# Tuning a nanobody against an aldehyde-activating protein

The target is an aldehyde-activating protein from Alphaproteobacteria, or possibly one domain of it.

Target sequence: MQDMKHGKLGGCRCGQVRFQAKPPVLLTMACHCKGCQRMTASAFSLSEMYAGANFELLSGNPVQGGMKASPVHYVCPECSSWVYTKVSSTIGDFINVRATMFDAPDQSPPFLETCTAEKLDWVEIGAPHAYEKFPPHEKFSGLIQEFMARST

Starting nanobody (VHH, 124 residues): QVQLQESGGGLVQPGGSLRLSCAASGFTLRDYGMSWVRQAPGEGREWVSGIEANSDIADYADSVKGRFTIARDNVKNTLYLLMDSLKSDDTAVYYCAKFTMLKVNDLLVVAMSWGQGTQVTVSS

Predicted starting complex, target first:
Amino acid sequence: MQDMKHGKLGGCRCGQVRFQAKPPVLLTMACHCKGCQRMTASAFSLSEMYAGANFELLSGNPVQGGMKASPVHYVCPECSSWVYTKVSSTIGDFINVRATMFDAPDQSPPFLETCTAEKLDWVEIGAPHAYEKFPPHEKFSGLIQEFMARST
Amino acid sequence: QVQLQESGGGLVQPGGSLRLSCAASGFTLRDYGMSWVRQAPGEGREWVSGIEANSDIADYADSVKGRFTIARDNVKNTLYLLMDSLKSDDTAVYYCAKFTMLKVNDLLVVAMSWGQGTQVTVSS
């Protein structure tokens, strides 16, 4: 019950940027694109997607990182942690929170893989949905719908 | 008041057929994404099928593809699930779910609303 009033907490490596994200999680994703590989210095990025109204900065002043284009990536200016990405749409903003920036990261594997055409060959995640690039625009609502139905 | 009322469940033999209905009131069914979701005893919820808002675009879980058909009757404001070739693994409570993802008063609203469910039992 108290978790419904207070979102899940997280922050950057140095602690200057702190945030909370209130349920529901709309999707969980692994992105294999080369941009994500470079930004994470790893095989892929992990994210939890929220409606913009469900995400709140509690402290710090994250700055734009990565490419100067949509979507907008936000990093801590002190420790360079990639904390979240803002994706704007005609119906409002979505926030993709980097899953490992939560204080208690969800142990469940991601629901969706994107950009598998750029995946490192040795990586095997096995998400129920996987796309060589991105889901077609018309499929996105259905993926959120399916994920939320599974997540009770 | 928004309401979803499922019906049409029952006991059926393997290989049999059922048609589930979900009568919607308090909203226009066509304007929203709609889903069928099932839950077997002791199991988590499993998405079965969905149909997009303002569209006939439908999708199905792999476990039911080719056997189940989702349909919407906008005149009766009713969602259907036509189930053929039923198996014992299909035994569950089936829920109709309304999916909201749209701008309301300049805010993105994402929500899931559920009916009370109807029991389907496939005896082996």

Residues are numbered sequentially along each chain, with no antibody numbering scheme.

The site has two parts. One is a helical stretch of the target that presents K139, S141, I144, Q145, E146, M148 and A149. The nanobody meets it with all three binding loops (CDR1, CDR2 and CDR3) and with its framework residues W47 and W114. The other is a hydrophobic patch made of target L26, A51 and F94, on strands, and I91, in a loop. CDR3 reaches across this patch.

Each variant makes one substitution in the working design, the best sequence so far. All structures and outcomes here come from computational prediction, and none has been measured.

## 1. F to I at position 99

Binder F99, in CDR3, rests against I144 and Q145 on the target helix. Isoleucine keeps the position hydrophobic but removes the ring.

The variant ranks far below the starting design and is set aside. It cannot be placed reliably on the target, so there are no new contacts to read. One possibility is that isoleucine, which branches right beside the backbone, has an awkward shape for this spot.

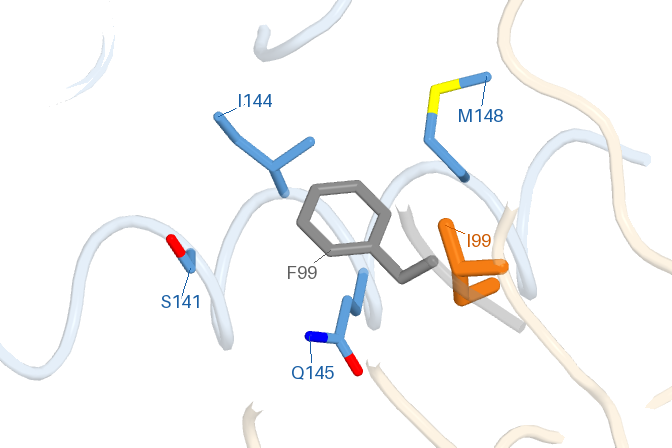
F to I at position 99 beside target I144 and Q145, with the old side chain in gray, the new one in orange and target residues in blue. Dashes in these pictures mark polar contacts in a single prediction; the text counts only contacts that most of the models share.

## 2. F to Y at position 99

Tyrosine keeps the binder ring that lies against target I144 and Q145 and adds a hydroxyl at its tip.

The modelled interaction gets much weaker, and F99 stays. No dependable complex emerges, but a plausible cost is burying a polar group where it has no hydrogen-bond partner or too little room.

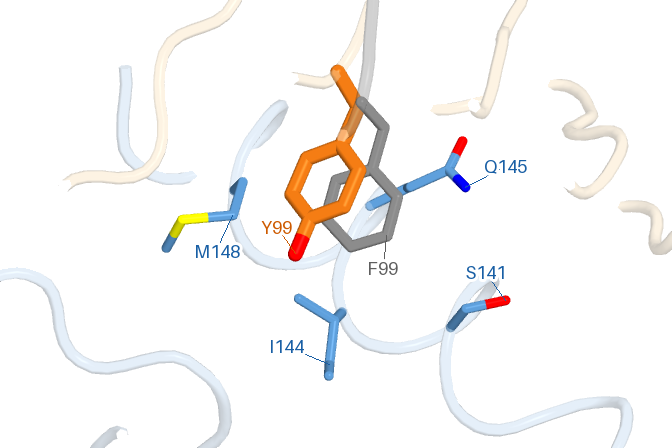
F to Y at position 99, with target S141, I144, Q145 and M148.

## 3. E to D at position 52

Binder E52, in CDR2, only grazes target E138 and G142. Aspartate carries the same charge on a side chain one carbon shorter.

The two designs rank about level, and the working design keeps E52. D52 still brushes target E138, while binder R45 loses its contact with target T152 and binder M101 its contact with target I144. The exact reach of this acid seems to matter little.

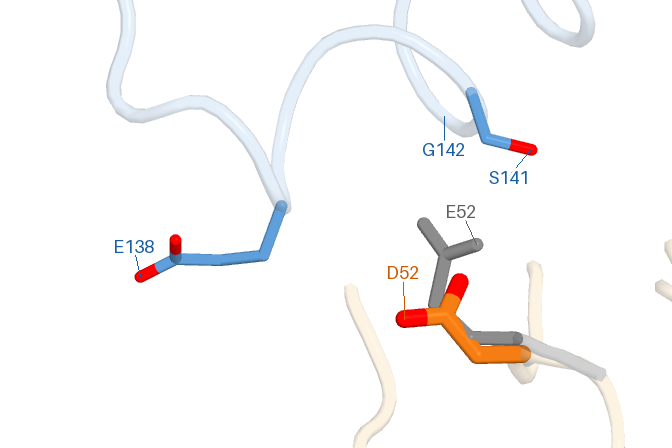
E to D at position 52, near target E138, S141 and G142.

## 4. S to R at position 35

Binder S35, in CDR1, forms a hydrogen bond with target Q145. Arginine can also donate hydrogen bonds, but it is much longer and positively charged.

This variant underperforms badly in silico and is dropped. Its position on the target is uncertain. Since a residue as short as serine already reaches the helix, arginine probably has nowhere to fit.

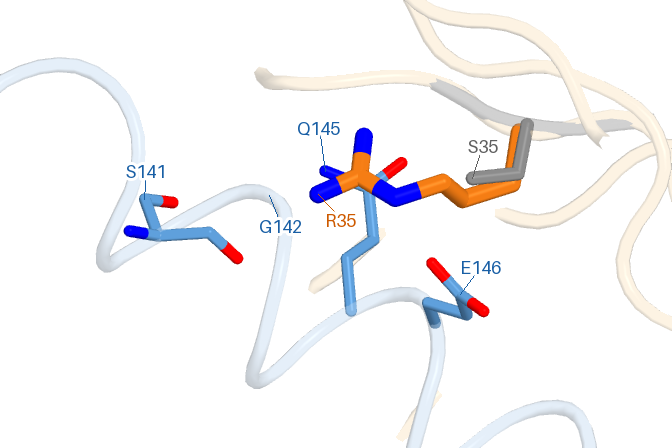
S to R at position 35, overlaid on the working design's pose near target Q145 and E146.

## 5. M to F at position 101

Binder M101, in CDR3, spans both parts of the site, touching target I91, S141 and I144. Phenylalanine replaces its flexible chain with a rigid hydrophobic ring.

The result scores far below the working design, so M101 remains. The prediction gives no trustworthy arrangement to inspect. Methionine may bend into a space that a flat ring cannot occupy.

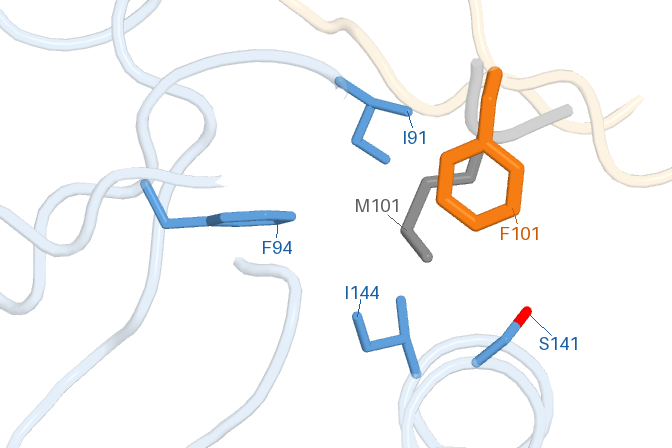
M to F at position 101, laid onto the working design's pose among target I91, F94, S141 and I144.

## 6. M to N at position 112

Binder M112, late in CDR3, lies against target M148 and A149. Asparagine is shorter and polar.

The predicted interaction weakens sharply, and the substitution is discarded. The model finds no convincing placement. The likely problem is that an amide gives up favorable contacts with water while covering this nonpolar end of the helix poorly.

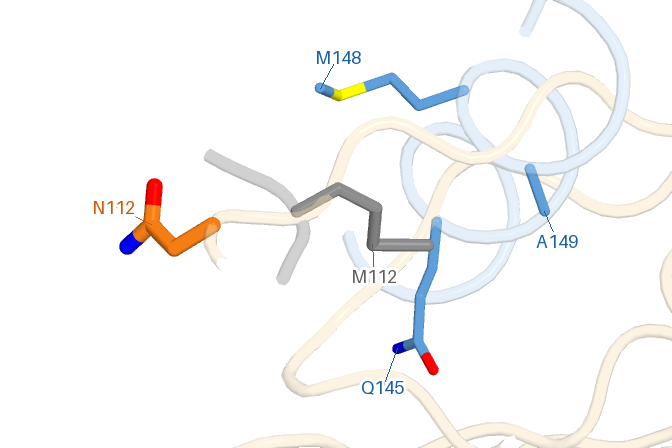
M to N at position 112, superimposed on the working design's pose beside target Q145, M148 and A149.

## 7. M to T at position 34

Binder M34, in CDR1, makes only glancing contact with target Q145. Threonine is smaller and more polar.

The ranking is essentially unchanged, and M34 is retained. T34 stays just as marginal to the interface. Binder E52 gains a hydrogen bond to target S141, which binder F99 now touches too, while binder S35 loses its bond to target Q145. These shifts may offset one another, and they suggest that the serine's bond is dispensable.

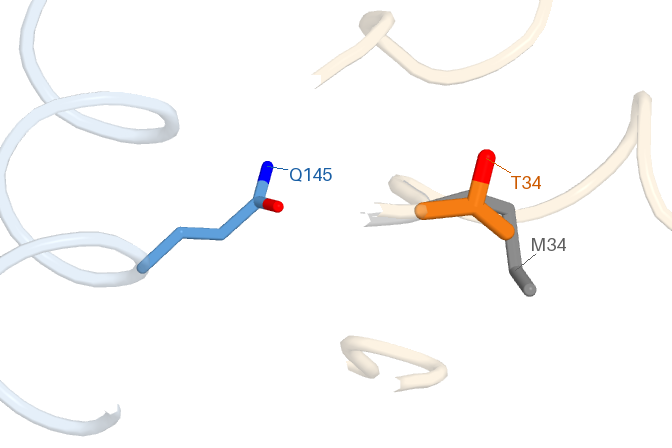
M to T at position 34, with target Q145.

## 8. S to M at position 35

Methionine replaces binder S35, the hydrogen-bond partner of target Q145, with a long, uncharged side chain.

The variant ranks far lower, leaving S35 in place, and its docking is unresolved. Arginine and methionine differ in charge but are both long, and variant 7 loses the hydrogen bond at no net cost. Crowding is therefore the likeliest explanation.

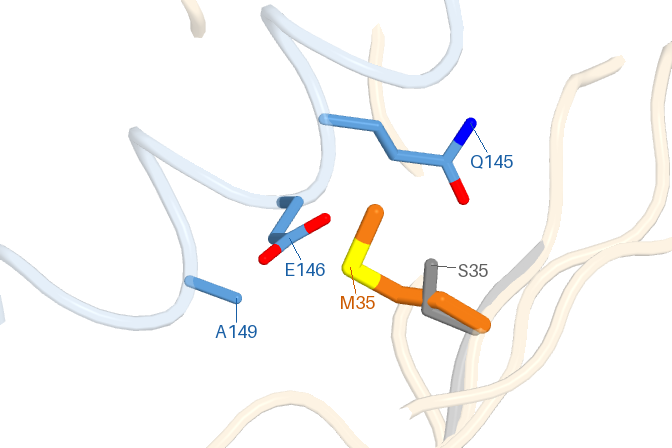
S to M at position 35, overlaid on the working design's pose near target Q145, E146 and A149.

## 9. G to Q at position 33

Binder G33, in CDR1, has no side chain and scarcely reaches target Q145. Glutamine adds a flexible arm ending in an amide.

The modelled interaction holds about steady, so the substitution is not carried forward. Q33 forms hydrogen bonds with target S141 and Q145, and binder R45, L107 and L108 also gain contacts. However, binder M101 loses touch with target I144, and binder M112 with target A149. New hydrogen bonds may bring little when they merely replace bonds to water.

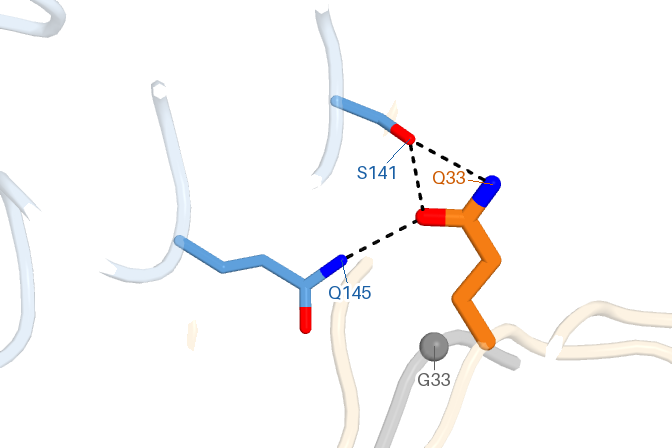
G to Q at position 33, beside target S141 and Q145.

## 10. V to T at position 109

Binder V109, in CDR3, has no consistent contact with the target. Threonine is nearly the same shape, with a hydroxyl in place of a methyl group.

The variant falls far below the working design and is rejected. It has no reliable bound structure, and direct contacts do not explain the loss. V109 may support the loop from within, positioning its neighbors L108 and V110 on the target's hydrophobic patch.

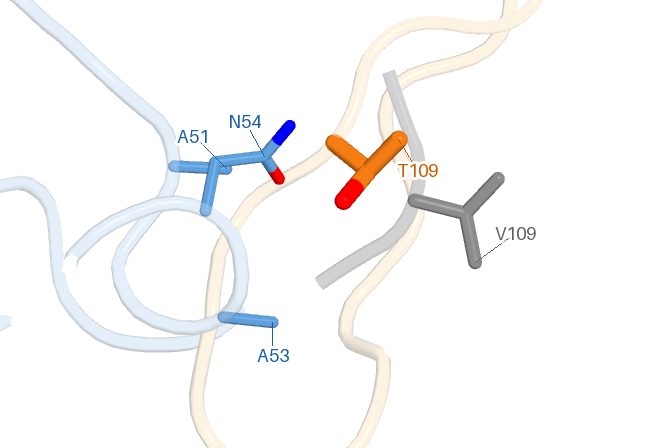
V to T at position 109, laid onto the working design's pose with target A51, A53 and N54.

## 11. F to H at position 99

Histidine puts a smaller, polar ring where binder F99 meets target I144 and Q145.

It underperforms by a wide margin in silico, and F99 stays again. The complex is too uncertain to interpret, but together with tyrosine, the result suggests that polar atoms are poorly tolerated here.

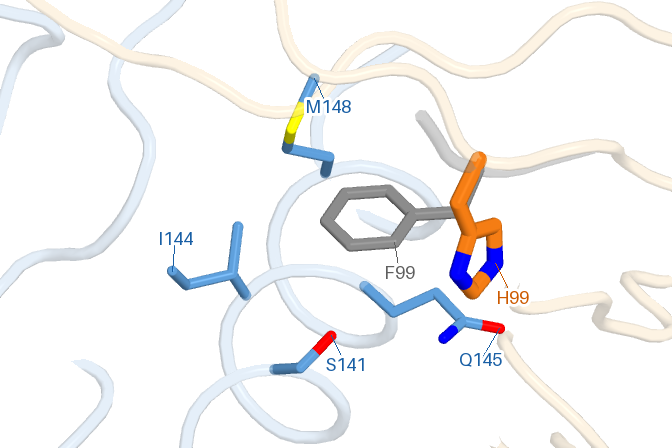
F to H at position 99, facing target S141, I144, Q145 and M148.

## 12. I to F at position 57

Binder I57, in CDR2, makes no lasting contact with the target. Phenylalanine offers more reach and a broad, flat face.

This variant outperforms the starting design in silico and becomes the working design. F57 settles against target E138, and binder F99 picks up a contact with target S141. Charged side chains such as glutamate have nonpolar stems, and the ring probably benefits from covering one that isoleucine cannot reach.

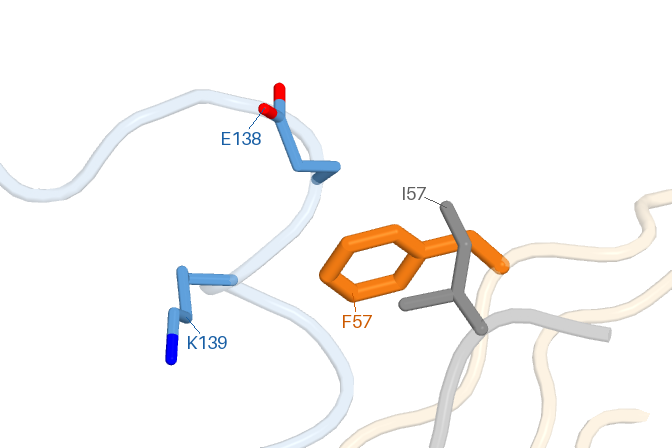
I to F at position 57, next to target E138 and K139.

## 13. K to H at position 103

In the working design, CDR3 residue K103 leans on target I91 and donates a hydrogen bond to the backbone of target T90. Histidine is shorter, stiffer and mostly uncharged.

The modelled interaction gets weaker, so K103 is kept. H103 only skims target I91 and G92, and the hydrogen bond is gone. Binder F99 and M101 also lose contact with target S141, as does binder R45 with target T152. Lysine's length seems to let it lie along the target loop while its tip reaches the backbone.

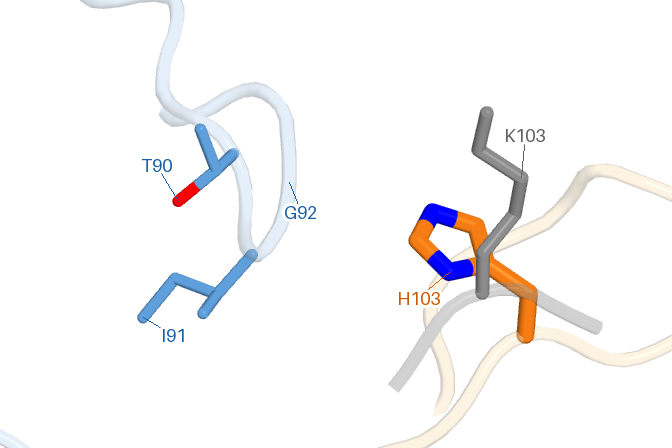
K to H at position 103, with target T90, I91 and G92.

## 14. F to L at position 99

Binder F99 now touches target S141, I144 and Q145. Leucine is smaller, nonpolar and has no ring.

The variant ranks higher and takes over as the working design, carrying F57 with it. L99 touches the same target residues. Binder L108 gains a backbone-to-backbone hydrogen bond with target A53 and a contact with target D93, and binder F57 reaches target K139. Binder M101 and V110 lose contact with target S141 and M148, respectively.

Leucine may let CDR3 seat more comfortably. Like phenylalanine, it branches one carbon farther out than isoleucine, and it lacks the polar atoms of tyrosine and histidine.

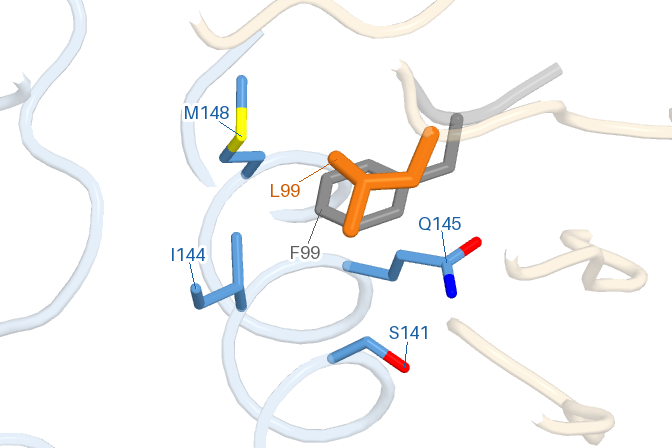
F to L at position 99, alongside target S141, I144, Q145 and M148.

## 15. M to Y at position 34

Binder M34 still sits at the fringe of the interface, close to target Q145. Tyrosine introduces a bulky ring.

The variant scores below the working design and is not adopted. Y34 hardly engages the target either. Binder S35 gains packing against target Q145, while binder F57 loses target K139. Given that threonine is tolerated, the extra bulk may disturb how the loops sit.

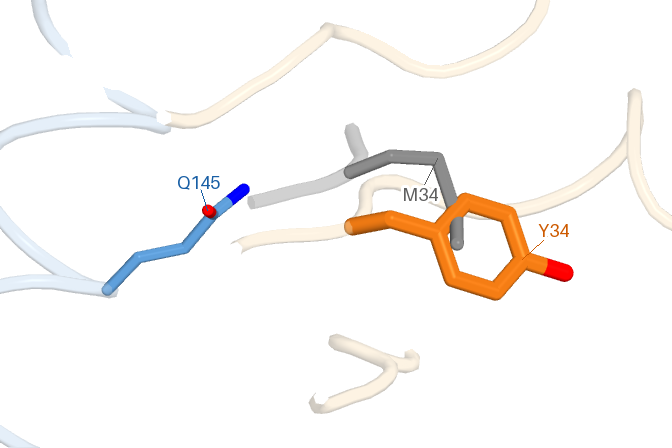
M to Y at position 34, near target Q145.

## 16. M to H at position 101

At this stage, binder M101 contacts target I91 and F94. Histidine brings a polar ring to that hydrophobic patch.

The predicted interaction becomes far weaker, and M101 stays. H101 touches target I91 but not F94, binder K103 loses its contact with target I91, and binder L108 loses target D93. Both rings tried here fare poorly, which points to a need for flexibility.

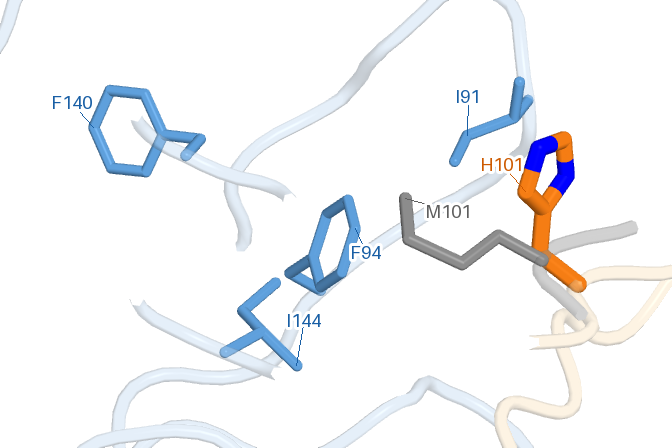
M to H at position 101, among target I91, F94, F140 and I144.

## 17. G to P at position 33

Binder G33 lies just within reach of target Q145. Proline exchanges the most flexible backbone for the most constrained one.

The modelled interaction gets stronger, and P33 joins the working design. Its ring rests against target S141, although binder M101 loses contact with target I91. Proline may both fill a small gap and stiffen CDR1, which the flexible glutamine would not do.

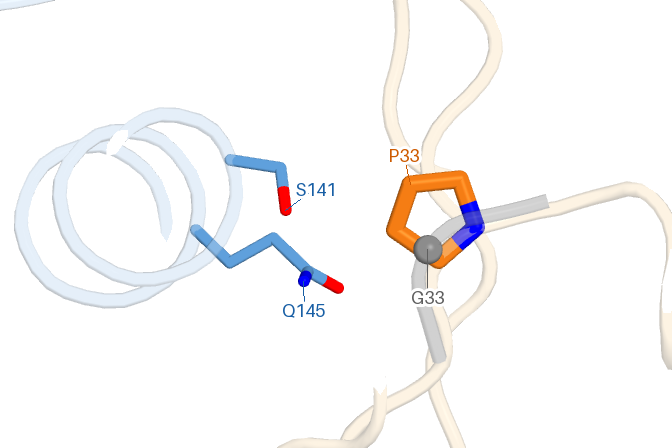
G to P at position 33, with target S141 and Q145.

## The resulting design

The best design overall is variant 17, which combines I to F at position 57, F to L at position 99 and G to P at position 33. It ranks far above the start, and its interface is predicted with confidence.

Final sequence: QVQLQESGGGLVQPGGSLRLSCAASGFTLRDYPMSWVRQAPGEGREWVSGIEANSDFADYADSVKGRFTIARDNVKNTLYLLMDSLKSDDTAVYYCAKLTMLKVNDLLVVAMSWGQGTQVTVSS

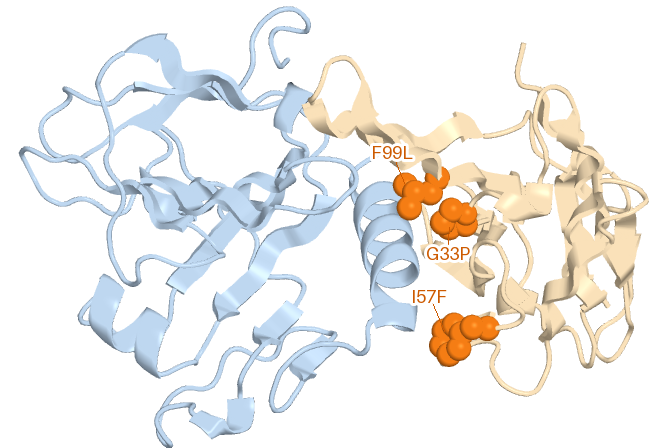
The whole final complex, with the target in pale blue, the binder in pale orange and the side chains that differ from the start as orange spheres.

## What this target wants from a binder

Along the target helix, the predictions favor closely fitted nonpolar side chains: binder L99 against target S141, I144 and Q145, binder P33 against target S141, and binder M112 against target Q145 and M148. At the helix's charged end, they favor a phenylalanine at binder position 57, covering target E138 and K139 beside the salt bridge from binder D59 to K139. Binder position 35 does best as a small serine facing target Q145.

On the hydrophobic patch, the long binder K103 reaches target I91, while binder L108 and V110 supply much of the modelled contact, though neither is varied here. The predictions also favor keeping binder M101 and V109, even though neither has a steady target contact in the final complex.

The binder changes they disfavor are long side chains at 35, a bulky ring at 34, polar rings or branching beside the backbone at 99, rings at 101, histidine at 103, and polar replacements at 109 and 112. Across these variants, a well-matched nonpolar shape appears to count for more than extra side-chain hydrogen bonds.